# Designing a minibinder for a helical face of an archaeal terminase

The binder covers a helical surface of an archaeal terminase, where aromatic and aliphatic side chains lie among several acidic ones. All structures and outcomes here are computed, and none rests on a measurement.

Target sequence, possibly one domain of the protein: MTFKNIKQFEKEIKEEKKRIILFNEWYENKSDELYTTKEGHKVEGDWLQAGERIPKIKAQISQIKEIVKMLGLCKEYKDVTKEMDKDGASPVISKEEIKQKLGIK

Starting binder, 69 residues: SEAERVAELARTLPPREALPIVRAFVERNPGRPDSLQIAYILKRRDPGLKDLFSRVEDEFREAHRARRQ

This is the structural model for those sequences.
């Protein structure tokens, strides 16, 4: 299983924002190519996808922050959380997966 | 903003409950990019609503062409 941390999610948001910037450039320059070329259709499509994806990624980051906050309140989780943070990684996993990974009863 | 609130409803309400809210917004705001994004969100959640997206997309393209004139 591959885990995504908050830094990886923030990088994804940055990439999606580039798609919005590109769309705005085409839209404001009144380019015919936005509607008449494969490249223009891709720019529009990427912009639409970014508008859907960014809020979803932000919700995932918020969920991770909530889970880390809860785990940080438990003494038994302290050393495990510290080990995961050493590499700058924050997992994106379910409650069950966190318990399993941390060896919680 | 109203656009952000409607987009949030399009993401969170059952699609058929969000539909009248989204329809009212796009009818009041024809040709706008935010109307197209909101209709896209709903289409992604319920493909049976793609006709609304197609109409909003046509309006968006028409409005953009008119700005170029």
């Amino acid at each position: 299983m591959t885990f995504k941390n908050i830094k990886q999610f923030e990088k994804e948001i940055k990439e999606e924002k580039k798609r919005i910037i590109l769309f705005n450039e085409w839209y404001e320059n009144k380019s015919d190519e936005l509607y008449t070329t494969k490249e223009g259709h891709k720019v529009e499509g990427d912009w639409l996808q970014a508008g859907e994806r960014i809020p979803k990624i932000k919700a995932q980051i918020s969920q991770i922050k909530e889970i880390v906050k809860m785990l940080g309140l438990c003494k038994e989780y302290k050393d495990v959380t510290k080990e995961m943070d050493k590499d700058g990684a924050s997992p994106v996993i379910s409650k069950e997966e966190i318990k399993q990974k941390l060896g919680i009863k | 903003s109203e656009a952000e609130r409607v987009a949030e409803l399009a993401r969170t309400l059952p699609p058929r409950e969000a539909l009248p809210i989204v329809r009212a917004f796009v009818e009041r705001n024809p040709g706008r990019p935010d109307s197209l994004q909101i209709a896209y969100i709903l289409k992604r959640r319920d493909p049976g609503l793609k006709d609304l997206f197609s109409r909003v997309e046509d309006e968006f393209r028409e409005a953009h062409r008119a700005r170029r004139q």

At the start, binder helix 3 lies against target W47, L48 and E52, helix 4 meets target Y27 and Y35, and helix 1 reaches target P55. Each step modifies the best design so far, called the reference.

## Step 1: R23->E + E57->R + E62->R

With R23->E + E57->R + E62->R, modelled binding to the target rises. Binder E57 in helix 4 sits near the like-charged target E44, which the new arginine only grazes. Relief of that repulsion is a plausible cause, since binder positions 23 and 62 make no lasting contact, but no substitution is tested alone. All three enter the reference.

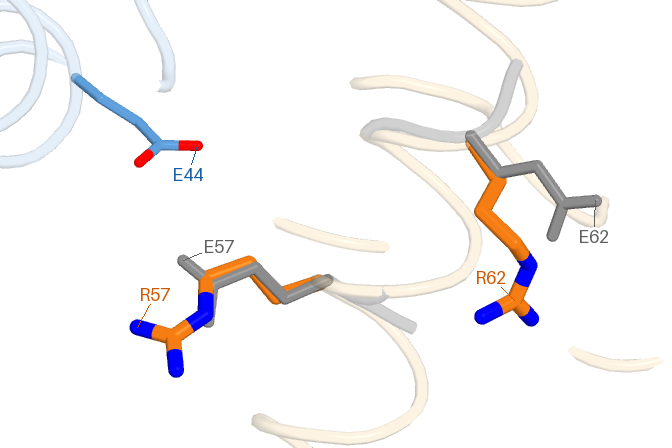
E57->R + E62->R with target E44; old side chains are gray, new ones orange and target residues blue. Throughout, dashed lines are the polar contacts of just the one model drawn; some don't hold up in repeat predictions, and the text doesn't count them.

## Step 2: R11->Q + R44->L + R61->N

The R11->Q + R44->L + R61->N substitutions severely compromise predicted affinity. Binder Q11 in helix 1 gains hydrogen bonds to target E52, but the salt bridges from binder R44 to target E52 and binder R61 to target E44 disappear. Binder F53 also leaves target L48. These losses may together outweigh the new bonds, and the reference stands.

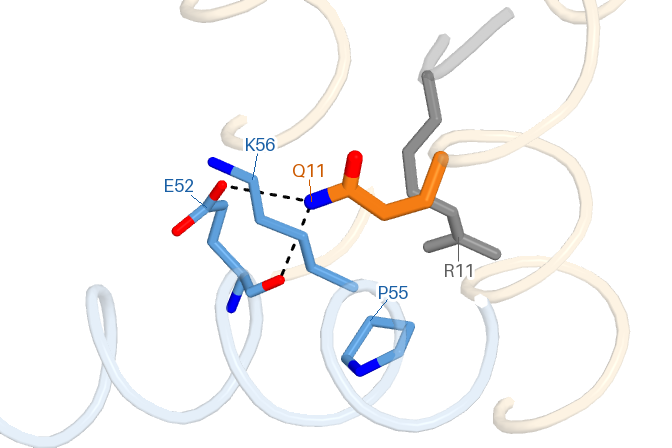
R11->Q with target E52, P55 and K56.

## Step 3: Y40->R

Under Y40->R, interaction with the target is expected to be strongly disfavoured. The helix 3 tyrosine rests against target L48, Q49 and E52, whereas the variant cannot be placed reliably. A flexible, charged chain probably replaces a ring poorly over the leucine, despite the acid nearby. The tyrosine stays.

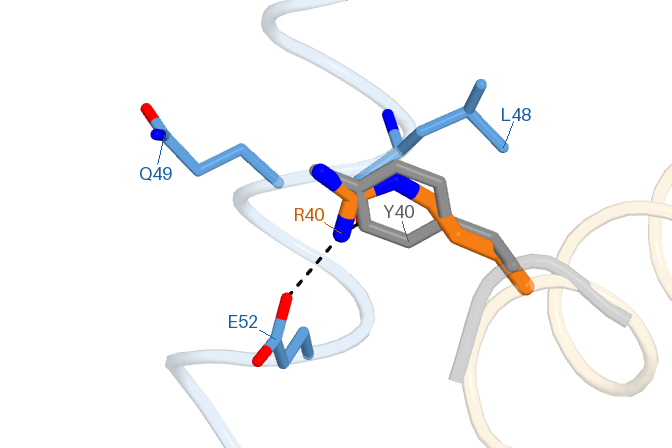
Y40->R with target L48, Q49 and E52.

## Step 4: R61->A + R65->Y + R68->Y

What R61->A + R65->Y + R68->Y produces is much weaker predicted binding, with no dependable pose. In the reference, binder R61 touches target Y35 and pairs with target E44, binder R68 engages target E28 and S31, and binder R65 is marginal. Stripping these helix 4 contacts may explain the drop. The set is discarded.

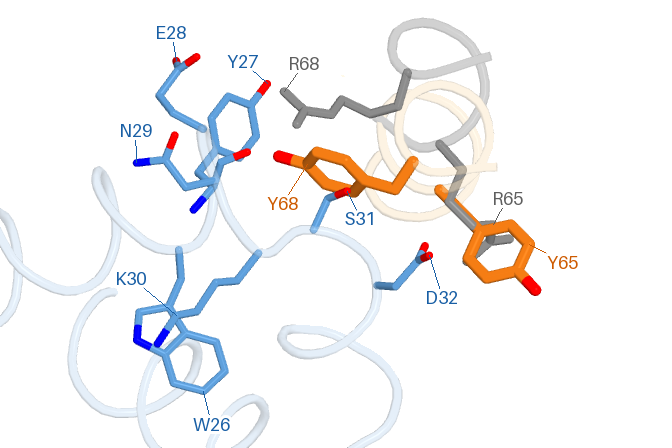
R68->Y + R65->Y overlaid on the reference pose, with target W26 through D32.

## Step 5: R44->Y

For R44->Y, the computed binding verdict is highly unfavorable. Tyrosine still touches target E52 from helix 3 but cannot form arginine's salt bridge, and binder Y40 loses its own contact with that glutamate. The bulky ring may be disturbing its neighbour one turn away. The reference is unchanged.

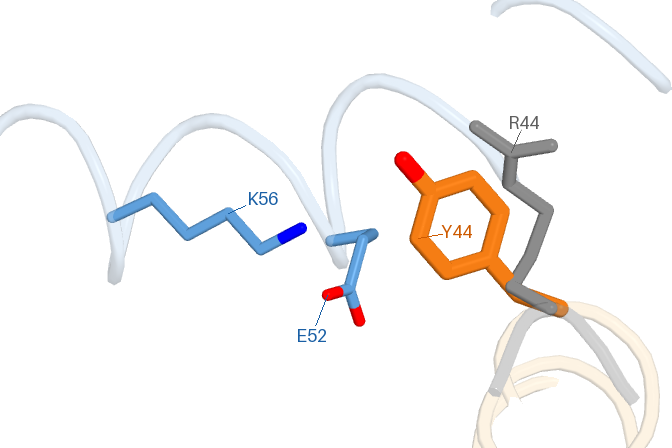
R44->Y with target E52 and K56.

## Step 6: L36->F + Y40->V

Against the reference, L36->F + Y40->V is predicted to give a far poorer binder. The original helix 3 pair covers the patch around target W47 and L48. In the variant the binder moves, placing F36 on target M84, D87 and A89, and V40 on target V80 and E83. Enlarging one side chain while shrinking the other presumably spoils the fit. Neither is kept.

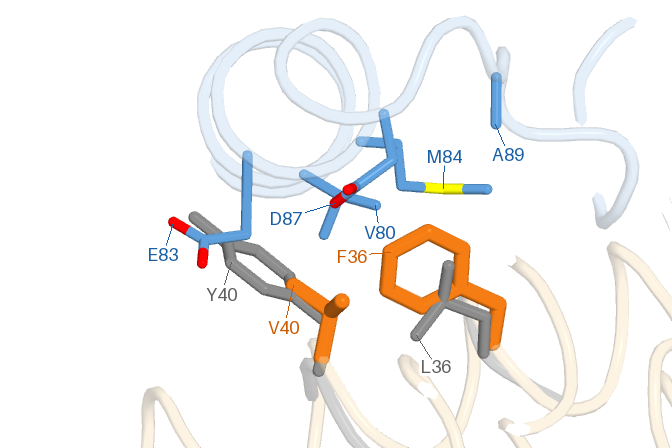
L36->F + Y40->V with target V80, E83, M84, D87 and A89, the reference overlaid on the variant's pose.

## Step 7: P33->K

With P33->K, binding rises in the model. Proline in helix 3 touches target Y27 and W47; lysine keeps both, reaches target F23 and hydrogen-bonds to target N24. Its long hydrocarbon stem likely suits the aromatic cluster while its amine finds a polar partner. Binder K33 joins the reference.

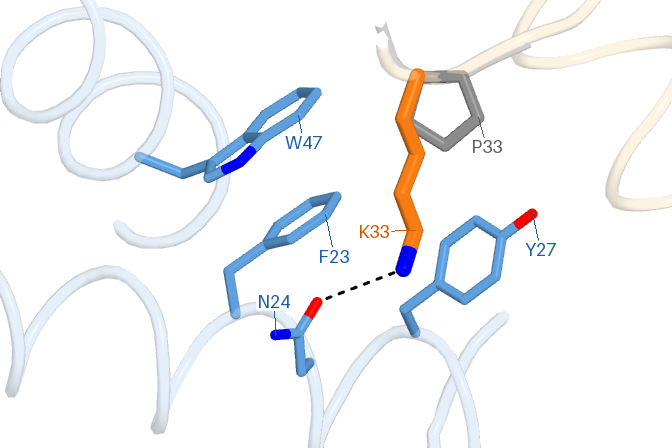
P33->K with target F23, N24, Y27 and W47.

## Step 8: L36->I + H64->R

The L36->I + H64->R pair compromises predicted affinity. Isoleucine preserves the contacts with target W47 and L48. Arginine in helix 4 retains most of histidine's contacts but lacks its hydrogen bond to target Y35. That loss may matter, although isoleucine's different branching could also contribute. Both are dropped.

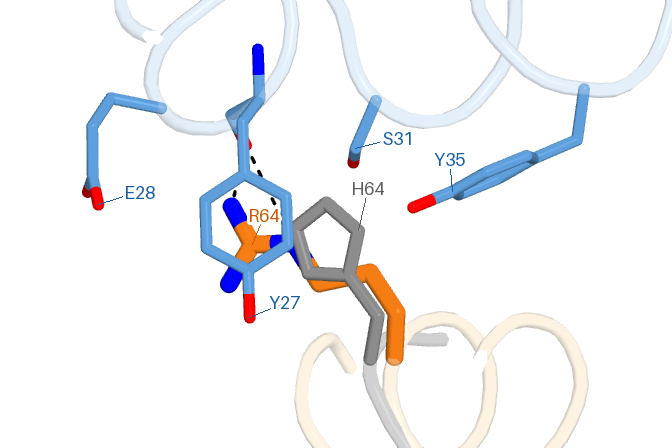
H64->R with target Y27, E28, S31 and Y35.

## Step 9: K33->L + H64->R

Under K33->L + H64->R, the modelled interaction is heavily disfavoured, and the binder's placement becomes uncertain. Leucine cannot supply lysine's hydrogen bond to target N24. The fall exceeds that of step 8, which shares H64->R, suggesting a cost for K33->L without isolating it. The reference holds.

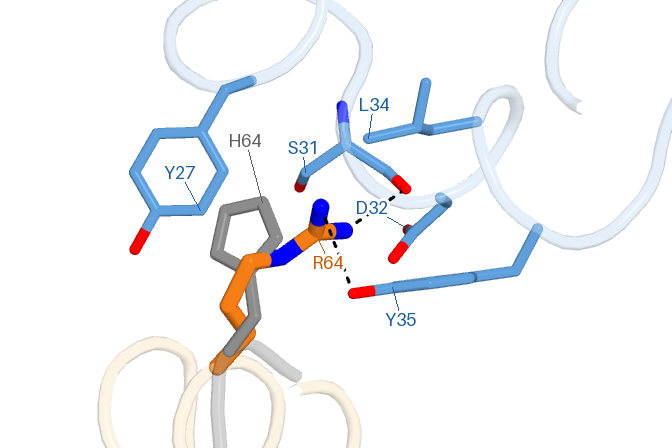
H64->R with target Y27, S31, D32, L34 and Y35.

## Step 10: R44->V + G48->S

What R44->V + G48->S yields is essentially unaltered predicted binding. Valine touches target E52 without a salt bridge, binder Q37 loses contact with target L48, and binder loop position 48 stays out of the interface. The bridge thus appears dispensable, which points toward ring bulk as the problem in step 5. The pair is not adopted.

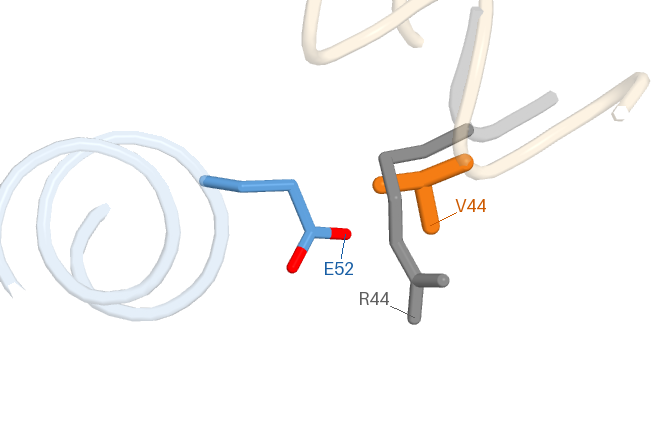
R44->V with target E52.

## Step 11: Y40->Q + F60->Y + R68->Y

Looking at Y40->Q + F60->Y + R68->Y, the predicted verdict is strongly unfavorable, and no trustworthy pose emerges. Binder F60 nestles among target F23, Y27, Y35 and W47, where an added hydroxyl may fit badly. Losing the ring over target L48 could matter as much, while binder R68 only brushes target S31. None is retained.

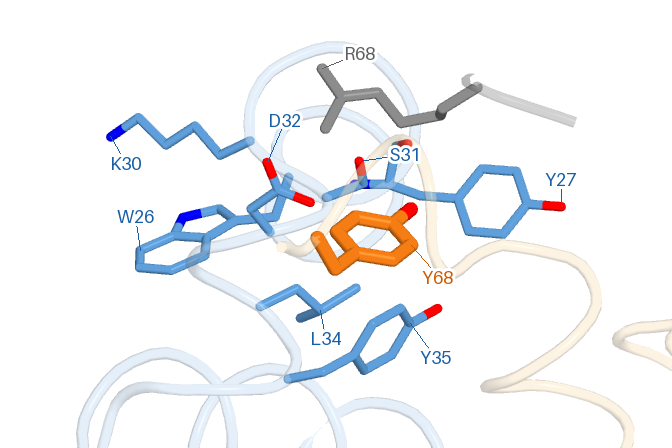
R68->Y overlaid on the reference pose, with target residues including Y27, S31, D32 and Y35.

## Step 12: K33->R + R44->K

Relative to the reference, K33->R + R44->K is predicted to leave binding about the same. Binder R33 keeps the hydrogen bond to target N24 and the packing against target Y27 and W47, though not F23. Binder K44 hardly reaches target E52, again suggesting that this salt bridge is optional. The reference stays.

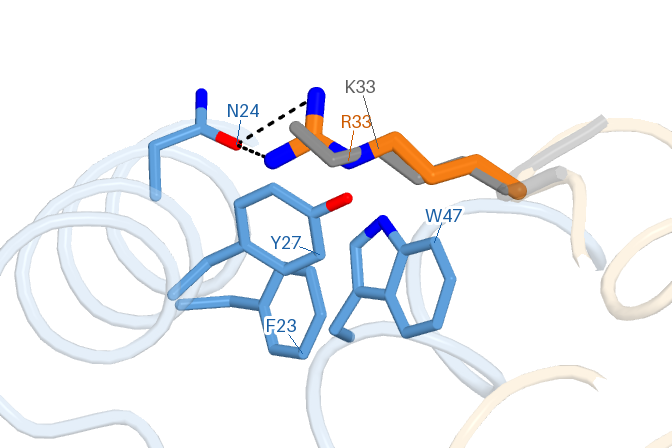
K33->R with target F23, N24, Y27 and W47.

## Step 13: Q37->L + F60->L + R68->H

With Q37->L + F60->L + R68->H, computed binding drops sharply and the binder shifts. Of the aromatic cluster around binder F60, leucine reaches only target Y27. Binder position 37 trades target G51 for W47, and binder H68 makes only glancing contact. Poorer filling of the cluster is a likely, unproven cause. The set is rejected.

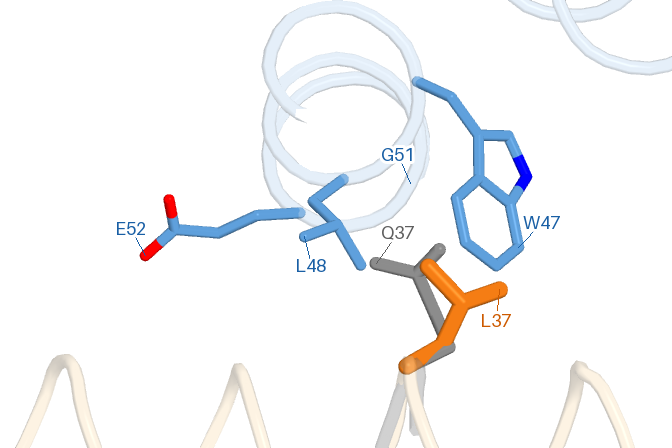
Q37->L with target W47, L48, G51 and E52.

## Step 14: Q37->V + F53->Y

The Q37->V + F53->Y substitutions greatly reduce predicted affinity and leave the pose unresolved. Both original residues touch target L48, and binder Q37 also lies over target G51. Valine is shorter and less suited to a helix, while tyrosine brings a hydroxyl to a nonpolar contact. Either could be responsible, and neither is kept.

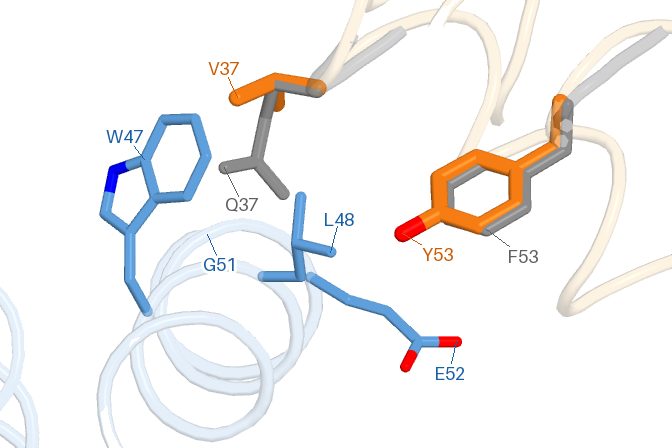
Q37->V + F53->Y overlaid on the reference pose, with target W47, L48, G51 and E52.

## Step 15: Y40->K

Under Y40->K, interaction is predicted to be strongly disfavoured. Lysine keeps contact with target L48 and gains a salt bridge to target E52, but loses target Q49. Together with step 3, this suggests that a complementary charge cannot make up for a ring here. The reference is unchanged.

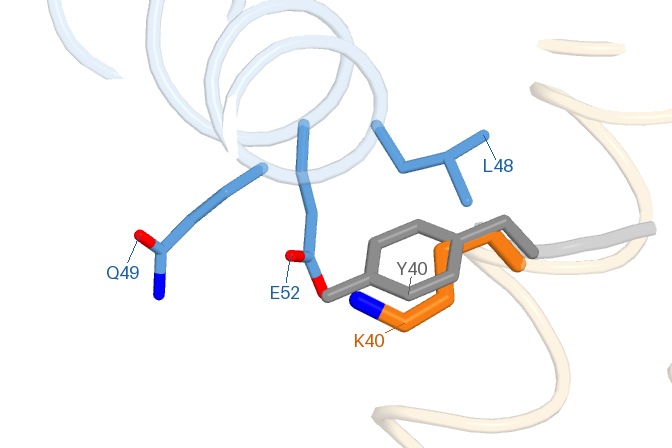
Y40->K with target L48, Q49 and E52.

## Step 16: R11->V + Y40->H

What R11->V + Y40->H produces is tighter modelled binding. Histidine keeps a ring on target L48 and hydrogen-bonds to its backbone, while giving up target Q49 and E52. Valine touches target K56 as well as P55. Binder A7 now meets target P55 and binder I41 meets target G51 and E52, although binder Q37 leaves target L48. The smaller side chains may let helices 1 and 3 settle closer. Both enter the reference, their separate shares unknown.

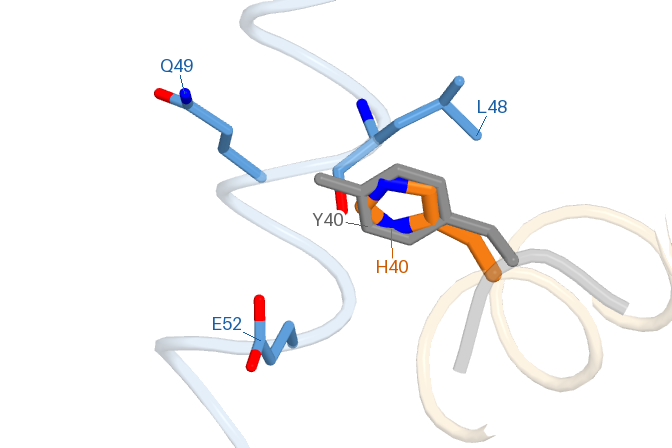
Y40->H with target L48, Q49 and E52.

## Step 17: F53->H + H64->E

For F53->H + H64->E, the computed verdict is very unfavorable, with no reliable placement. A more polar ring replaces the phenylalanine on target L48, and an acid replaces the histidine lying against target Y27, S31 and Y35. Lost packing and repulsion from nearby target acids are both plausible. The pair is discarded.

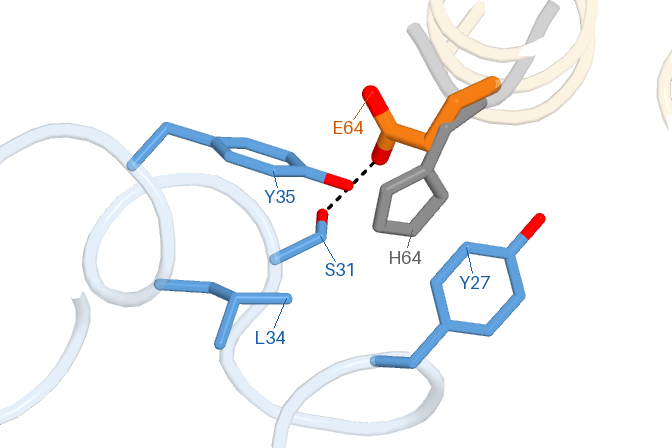
H64->E with target Y27, S31, L34 and Y35.

## Step 18: E4->D + I41->V + R44->W

Against the reference, E4->D + I41->V + R44->W is expected to make a much poorer binder. Aspartate loses a faint contact with target K58, valine no longer reaches target G51, and tryptophan touches target E52 without pairing charges. Binder A7 also leaves target P55. As in step 5, a large ring may obstruct neighbouring packing, though here it is not isolated. None is carried forward.

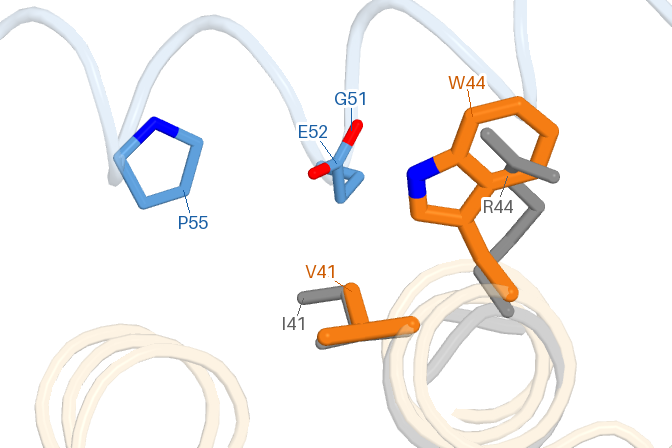
I41->V + R44->W with target G51, E52 and P55.

## Step 19: L36->F + Q37->F + H64->Q

With L36->F + Q37->F + H64->Q, predicted binding falls steeply and no clear pose is found. Phenylalanine cannot reproduce the hydrogen bond from binder Q37 to the backbone of target W47, and two new rings may crowd that helix. Glutamine also removes the ring beside target Y35. The reference stands.

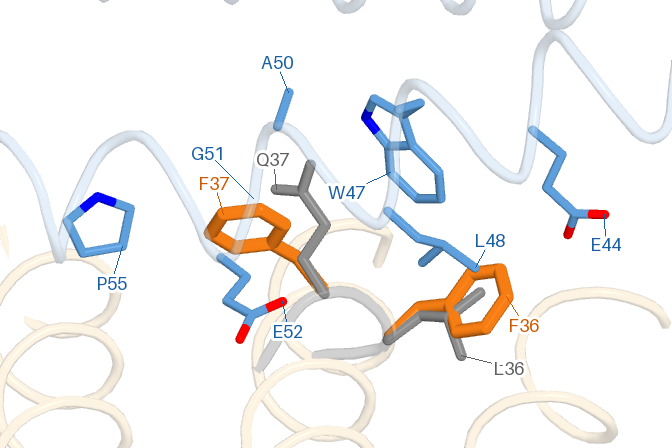
Q37->F + L36->F overlaid on the reference pose, with target residues including W47, L48, G51 and E52.

## The resulting design

The best design is that of step 16, which carries R11->V + R23->E + P33->K + Y40->H + E57->R + E62->R. It is predicted to bind far better than the start, with a confidently modelled interface.

Final sequence: SEAERVAELAVTLPPREALPIVEAFVERNPGRKDSLQIAHILKRRDPGLKDLFSRVRDEFRRAHRARRQ

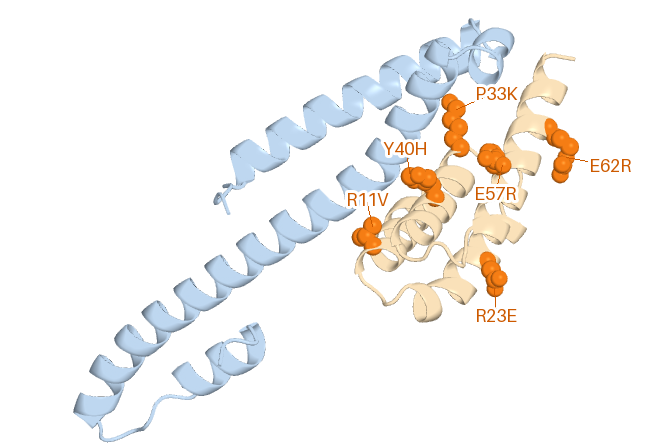
The final complex, with the target pale blue, the binder pale orange and side chains that differ from the start as orange spheres.

## What this target wants from a binder

Binder helices 3 and 4 carry most of the interface. The predictions favor a long, basic side chain at binder position 33, spanning target Y27 and W47 to reach N24. At binder position 40 they favor a ring over target L48, best of all histidine when paired with binder V11.

They also favor keeping binder L36, Q37, I41 and F53 along the target helix from W47 to E52, F60 in the aromatic cluster, H64 hydrogen-bonded to target Y35, and R61 paired with target E44. These preferences are less certain because they come from combined substitutions.

Binder position 44 appears to accept arginine, lysine or valine. The predictions argue against large aromatics there, against lysine or arginine at binder position 40 and, more tentatively, against phenylalanine at binder position 36 or an acid facing target E44.